# Side-chain requirements of a nanobody against a VapC toxin

The target is a bacterial VapC family toxin, the ribonuclease component of a type II toxin-antitoxin system. Its site spans several helices and adjoining loops, mixing charged and hydrophobic surfaces.

Target sequence: MIIFDTDIIIWILRGDSDIVSKAKLISVETHGKIYITPIQVAEIYSGMMNNEAKKTKELIESFYFLDINKPIGELAGEYMHKYRKSHNIELADAIIGAAAKIYSFKLFTLNTKHYPMLHKEDILIKLKH

Starting nanobody sequence: QVQLVEYGGGSVQAGGYLRLSCVASGSISSIYDVGWYRQAPGKERELVASIIDSGYISYADSVKGRFTISRDNAKNTVYLQMNSLKPEDTAVYYCAALTRRRLRPDYWGQGTQVTVSS

Folding the sequences together gives this model.
């Protein structure tokens, strides 16, 4: 099971051919079982223009959804306390990382520096060209 | 709160090269993503290349293998090396920055003209 970080969704929407190709491979490998949390939804919708809404909504609704609950919030708080200064993480990163940890899901992200709480084998990376 | 200034535009013959620089100043600690966009006359502005704070780089397909984006954090500067230039690369090139992971940049430079003649 895999979670897509917000940056992956953004680069799909921007049409980055390498990210789109990787996302298609992951979709085949997972039988379409790709997950996001309310955090990615909020980040994407807060930054989109009205003329982008239909395409963006169609992409967002193609994912499965994970709820954010109290245990995820508590763990995210621990991650913020531990990593905020050393890794410049934000609460959104901490919540997504906590969700990945609690559900035992892998995370697809370009911002591996923001997820020091995850083991490297639990992060899927698209490294620079 | 963030100011971006582009340098290095000009005129060059096809097959030539140029190097653009984008110097950032102001409240730059929150910059997540710096990219180069271009707008040719009568066309919409398009992303050319982008580099995020983790080091991931994205290029438009039309420039892959010809353009290279790089960053010098000590100088708060992002570069675009443009090799094997073609007339269709003629445009105003803009530096742009995001302070969060968003689809559209929060800050724009004033632009620099690049003209590639046959």
């Amino acid at each position: 099971m895999i979670i897509f970080d917000t940056d992956i969704i953004i680069w799909i929407l921007r049409g980055d051919s390498d990210i789109v190709s990787k996302a298609k491979l992951i979709s085949v490998e997972t039988h379409g079982k790709i997950y996001i949390t309310p955090i990615q939804v909020a980040e994407i919708y807060s930054g989109m223009m009205n003329n982008e809404a239909k395409k963006t909504k169609e992409l967002i609704e193609s994912f499965y959804f994970l709820d954010i609950n109290k245990p995820i919030g508590e763990l995210a708080g621990e991650y913020m306390h531990k990593y905020r200064k050393s890794h410049n993480i934000e609460l959104a990163d901490a919540i997504i990382g906590a969700a990945a940890k609690i559900y035992s899901f892998k995370l697809f992200t370009l911002n591996t520096k923001h997820y020091p709480m995850l083991h490297k084998e639990d992060i899927l990376i698209k490294l620079k060209h | 709160q963030v100011q971006l200034v582009e340098y290095g535009g000009g005129s060059v013959q096809a097959g030539g090269y140029l190097r653009l620089s984008c110097v950032a100043s102001g409240s730059i600690s929150s910059i997540y993503d710096v990219g180069w966009y271009r707008q040719a006359p009568g066309k919409e502005r398009e992303l050319v290349a982008s580099i995020i704070d983790s080091g991931y780089i994205s290029y438009a397909d039309s420039v892959k293998g010809r353009f290279t984006i790089s960053r010098d954090n000590a100088k708060n500067t992002v570069y675009l090396q443009m090799n094997s230039l073609k007339p269709e690369d003629t445009a105003v090139y803009y530096c742009a920055a995001l302070t969060r992971r968003r689809l559209r940049p929060d800050y724009w430079g004033q632009g620099t003209q690049v003209t590639v003649s046959s």

Residues are numbered sequentially along each chain, not by an antibody convention. All structures and binding effects are computed rather than measured.

In the starting model, the binder's CDR2 and framework cover target W11, I19 and L110. In CDR1, D33 pairs with target R14, while R101 of CDR3 reaches the target's acidic D5, E43 and D93. Each mutant is compared with the parent sequence, the best design at that point.

## The region around target R14 and W11

With D33E in CDR1, predicted binding goes up. Both side chains form a salt bridge with target R14, and binder R101 loses its packing against target D7. The longer glutamate may reach the arginine with better geometry, although the contacts alone do not establish this. The replacement enters the parent sequence.

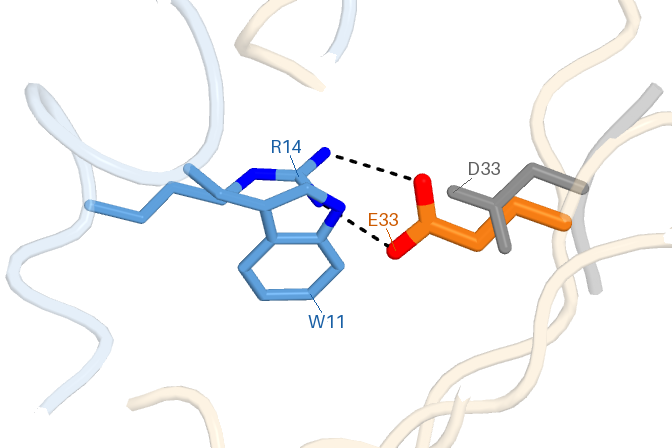
D33E near target W11 and R14, with the old side chain in gray, the new in orange and target residues in blue. Here and below, any dashes link polar atoms that lie close in one sampled model; some don't hold up in repeat predictions, and the text doesn't count them.

Introducing L103D into CDR3 lowers the predicted affinity. Leucine lies against target I10 and L13 and makes a backbone hydrogen bond to R14. Aspartate keeps the I10 contact but exchanges the others for a salt bridge with R14, and binder R104 and D61 lose their bonds to target E52 and S17. The new charge pair apparently cannot repay these losses, so leucine stays.

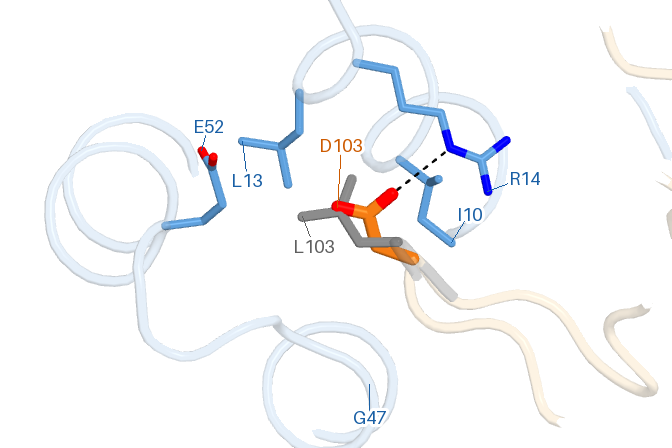
L103D with target I10, L13, R14, G47 and E52.

What Y56F produces in CDR2 is tighter modelled binding. Removing the hydroxyl costs a hydrogen bond to target D16, and contact with K126 also goes, but the ring still rests on target W11, I19 and L110. This largely nonpolar patch may prefer a ring with no polar group to desolvate. F56 is carried forward.

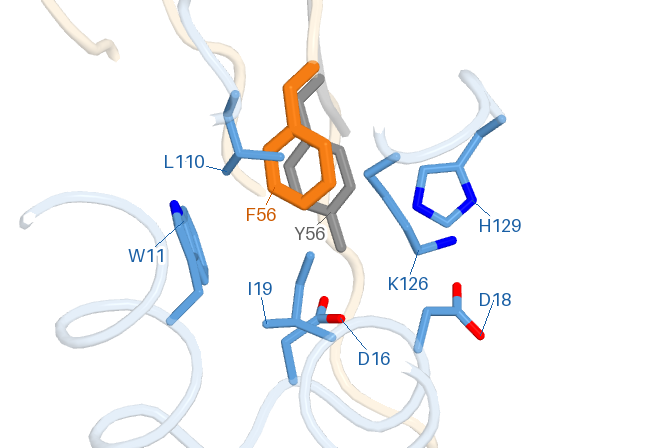
Y56F among target W11, D16, I19, L110 and K126.

## The CDR3 loop

Applied to the parent sequence, R100P is predicted to disfavor binding. Although R100 pairs with target E43 and E90 in the starting model, it has no stable partner in the current parent, and neither has proline. Neighboring contacts shift: binder R101 hydrogen-bonds to target T6 instead of packing against it. Proline may constrain the loop unfavorably, and the mutant is discarded.

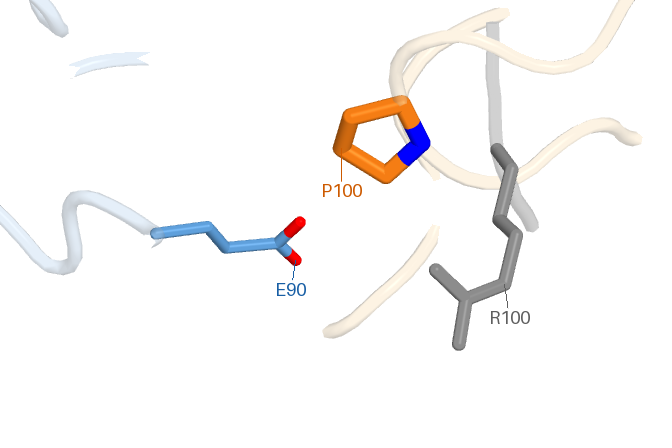
R100P and target E90.

With R104G, computed binding goes down. Arginine lies along target M49 and forms a salt bridge with E52, whereas glycine only grazes target G47. Binder D53 also loses a salt bridge with target K113. The missing side chain, perhaps together with added flexibility, probably explains the decline, and the parent is retained.

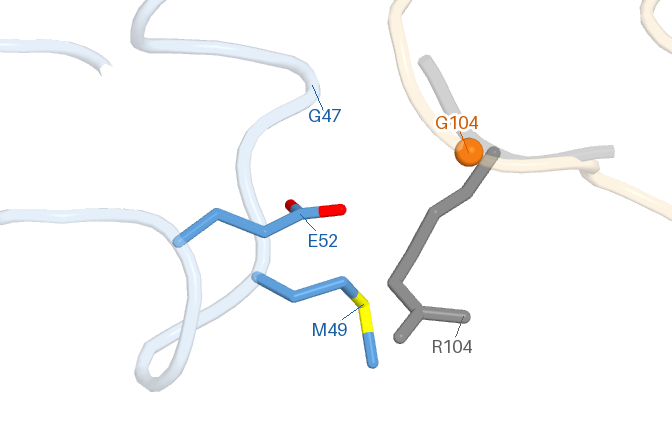
R104G beside target G47, M49 and E52.

Introducing L98T lowers the binder's expected affinity. Leucine makes only marginal contact with target R14 and threonine makes no lasting contact, so the interface offers little explanation. The replacement is not kept.

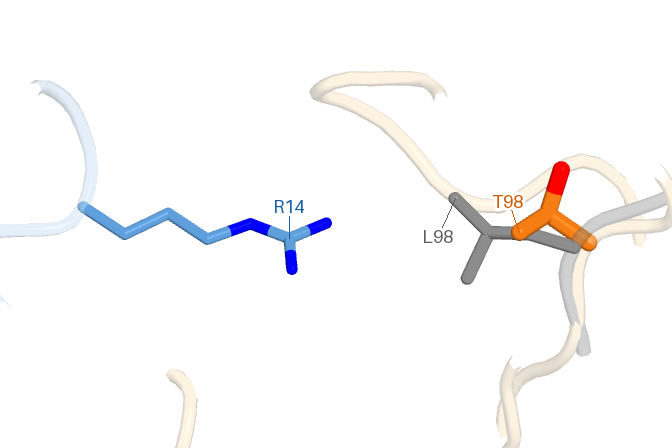
L98T and target R14.

At the same position, L98M produces essentially unaltered binding in the model. Methionine brushes target R14 much as leucine does, and the salt bridge between binder D53 and target K113 disappears without evident cost. The parent keeps L98.

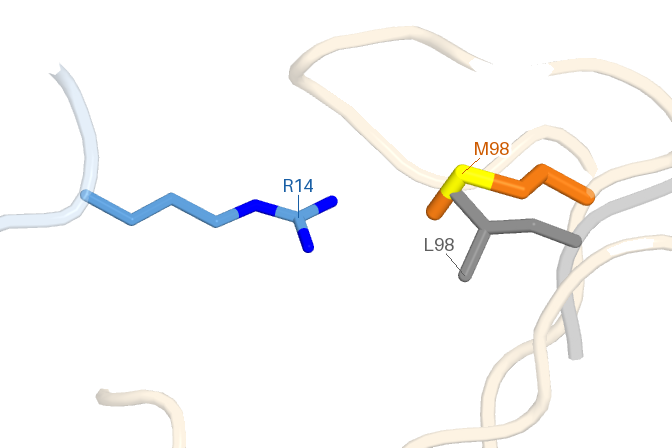
L98M and target R14.

Applied to the parent sequence, R104N favors predicted binding. Asparagine preserves the packing against target M49, trades the E52 salt bridge for a hydrogen bond, and bonds to the backbone of target G47 through both its own backbone and its side chain. Elsewhere, binder Y32 gains a hydrogen bond to target N111, while D53 again parts from target K113. A short amide seems to fasten the loop in a way that neither arginine nor glycine does. N104 joins the parent sequence.

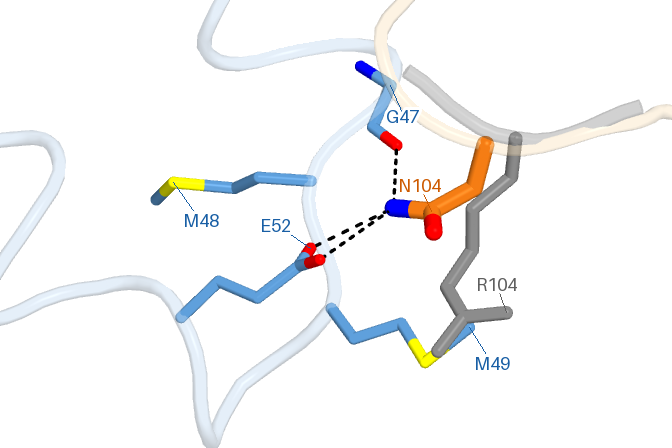
R104N with target G47, M48, M49 and E52.

For L103N, modelled binding goes down. In this parent, leucine nestles against target L13, M48 and E52. Asparagine keeps the backbone bond to target R14 and adds hydrogen bonds to R14 and E52, but the packing is lost, as is the backbone-to-backbone bond between binder N104 and target G47. As with aspartate, polar contacts appear to be a poor substitute for nonpolar bulk, and leucine remains.

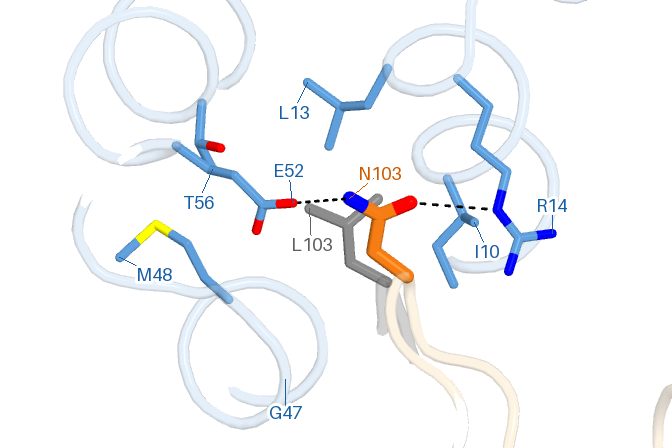
L103N among target L13, R14, G47, M48 and E52.

Introducing T99L leaves the predicted affinity about the same. Neither residue contacts the target consistently, which fits the lack of effect. The parent sequence is unchanged.

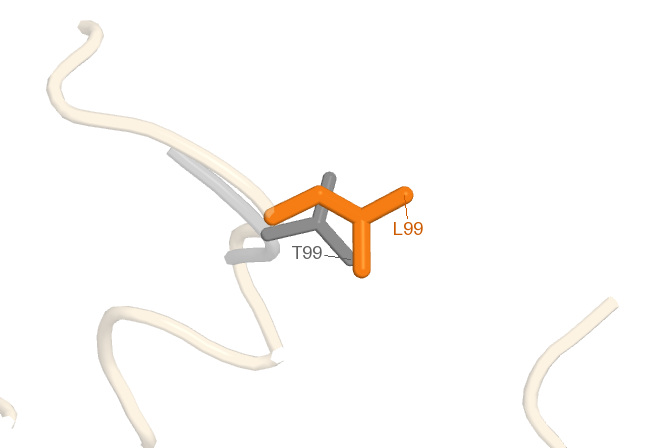
T99L, with no target residue near enough to be drawn.

What L98S produces is little change in computed binding. The faint contact with target R14 vanishes, and binder D53 and S54 take over from Y32 at target N111. Since both serine and methionine are tolerated, neither polarity nor size alone explains the threonine result; its branching near the backbone may matter. L98 is retained.

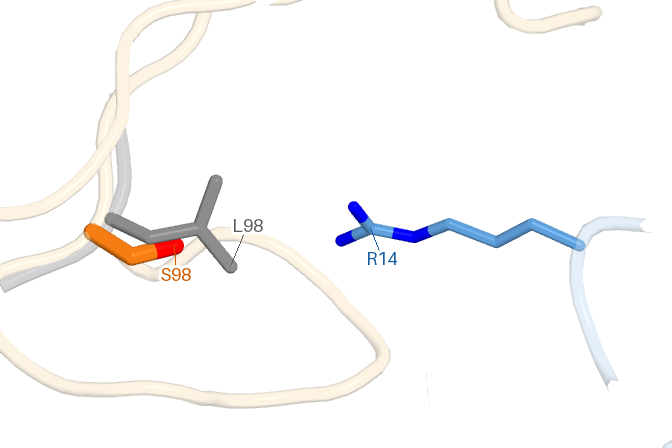
L98S and target R14.

## The hydrophobic patches and their charged neighbors

Applied to the parent sequence, F56H strongly disfavors predicted binding. Phenylalanine spans target W11, I19 and L110, but histidine holds only L110, and binder I52 loses its own contact with that residue. The smaller, more polar ring probably covers this hydrophobic surface poorly. Phenylalanine stays.

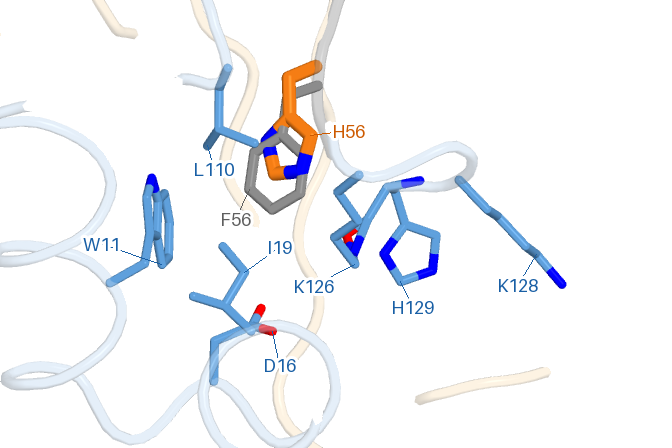
F56H among target W11, D16, I19 and L110.

With L103E, expected binding falls sharply. The backbone bond to target R14 survives, but packing against target L13, M48 and E52 is lost, and the new carboxylate lies close to that of E52. Binder N104 also loses its backbone-to-backbone bond with target G47. Charge repulsion plausibly compounds the packing loss seen with the other polar replacements, and the mutant is set aside.

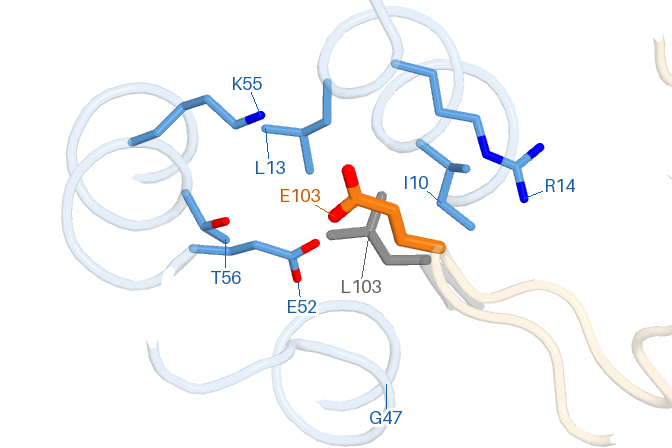
L103E with target L13, R14, G47 and E52.

Introducing E33I into CDR1 greatly lowers the predicted affinity. Isoleucine cannot reproduce glutamate's salt bridge with target R14. The mutant cannot be placed reliably on the target, however, so its contacts are unknown and the missing charge is only a likely cause. E33 is kept.

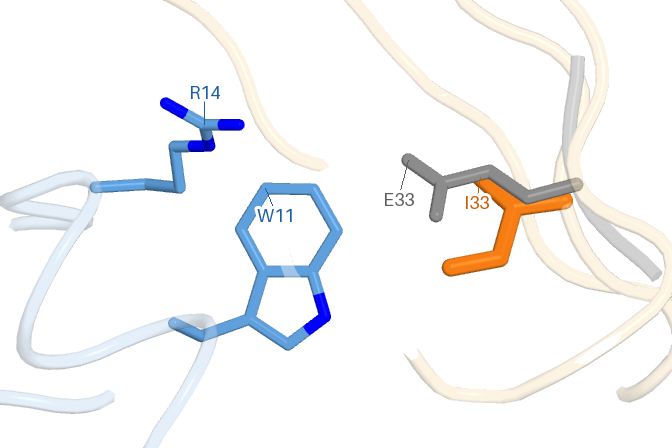
E33I with target W11 and R14.

What S50K produces in CDR2 is much weaker modelled binding. Lysine, like serine, lies against target W11, but it brings a positive charge close to target R14, and binder D61 loses its hydrogen bond to target S17. Repulsion, possibly with crowding, is the probable cause. The parent keeps serine.

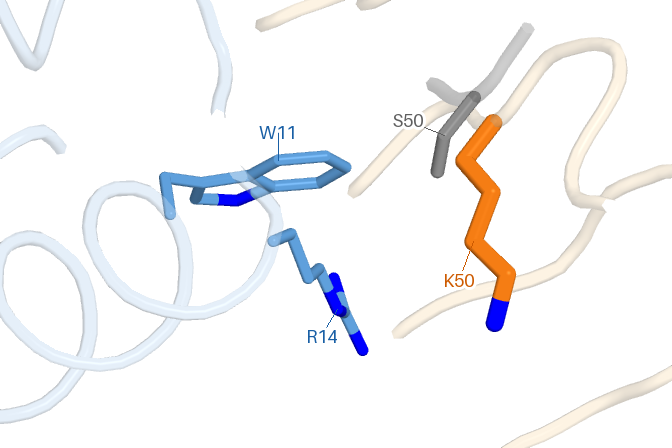
S50K with target W11 and R14.

## The interface as a whole

The best design combines D33E, Y56F and R104N. It is predicted to bind far better than the starting nanobody, and its interface is modelled with confidence.

Final sequence: QVQLVEYGGGSVQAGGYLRLSCVASGSISSIYEVGWYRQAPGKERELVASIIDSGFISYADSVKGRFTISRDNAKNTVYLQMNSLKPEDTAVYYCAALTRRRLNPDYWGQGTQVTVSS

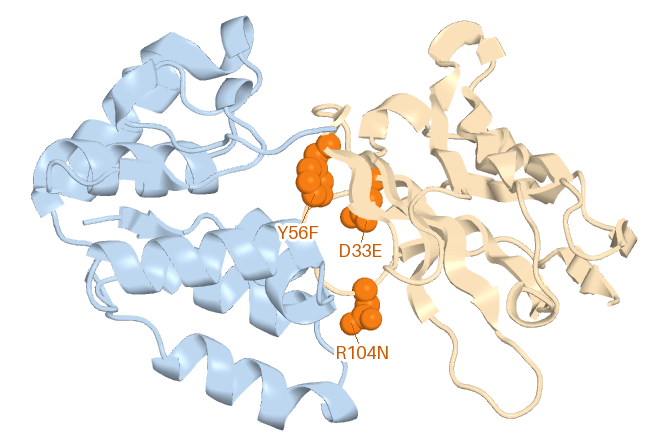
The final complex, with the target in pale blue, the binder in pale orange and the side chains that differ from the start as orange spheres.

The predictions favor a binder that offers target R14 an acidic partner at position 33, preferably glutamate, and covers two target patches with nonpolar side chains: phenylalanine at 56 against W11, I19 and L110, and leucine at 103 against L13 and M48. At 104 they favor asparagine, which hydrogen-bonds to the target's G47 backbone and to E52. Binder R101 engages the target's acidic cluster in both the starting and final models, although no replacement tests its contribution.

The predictions argue against polar residues at binder position 103, especially glutamate near target E52, and against histidine at 56, isoleucine at 33 or lysine in place of the small serine at 50. Proline at 100, glycine at 104 and threonine at 98 are also disfavored, while the other replacements tried at 98 and 99 offer no gain. At positions 56 and 103 alike, the models prefer nonpolar packing to additional polar bonds.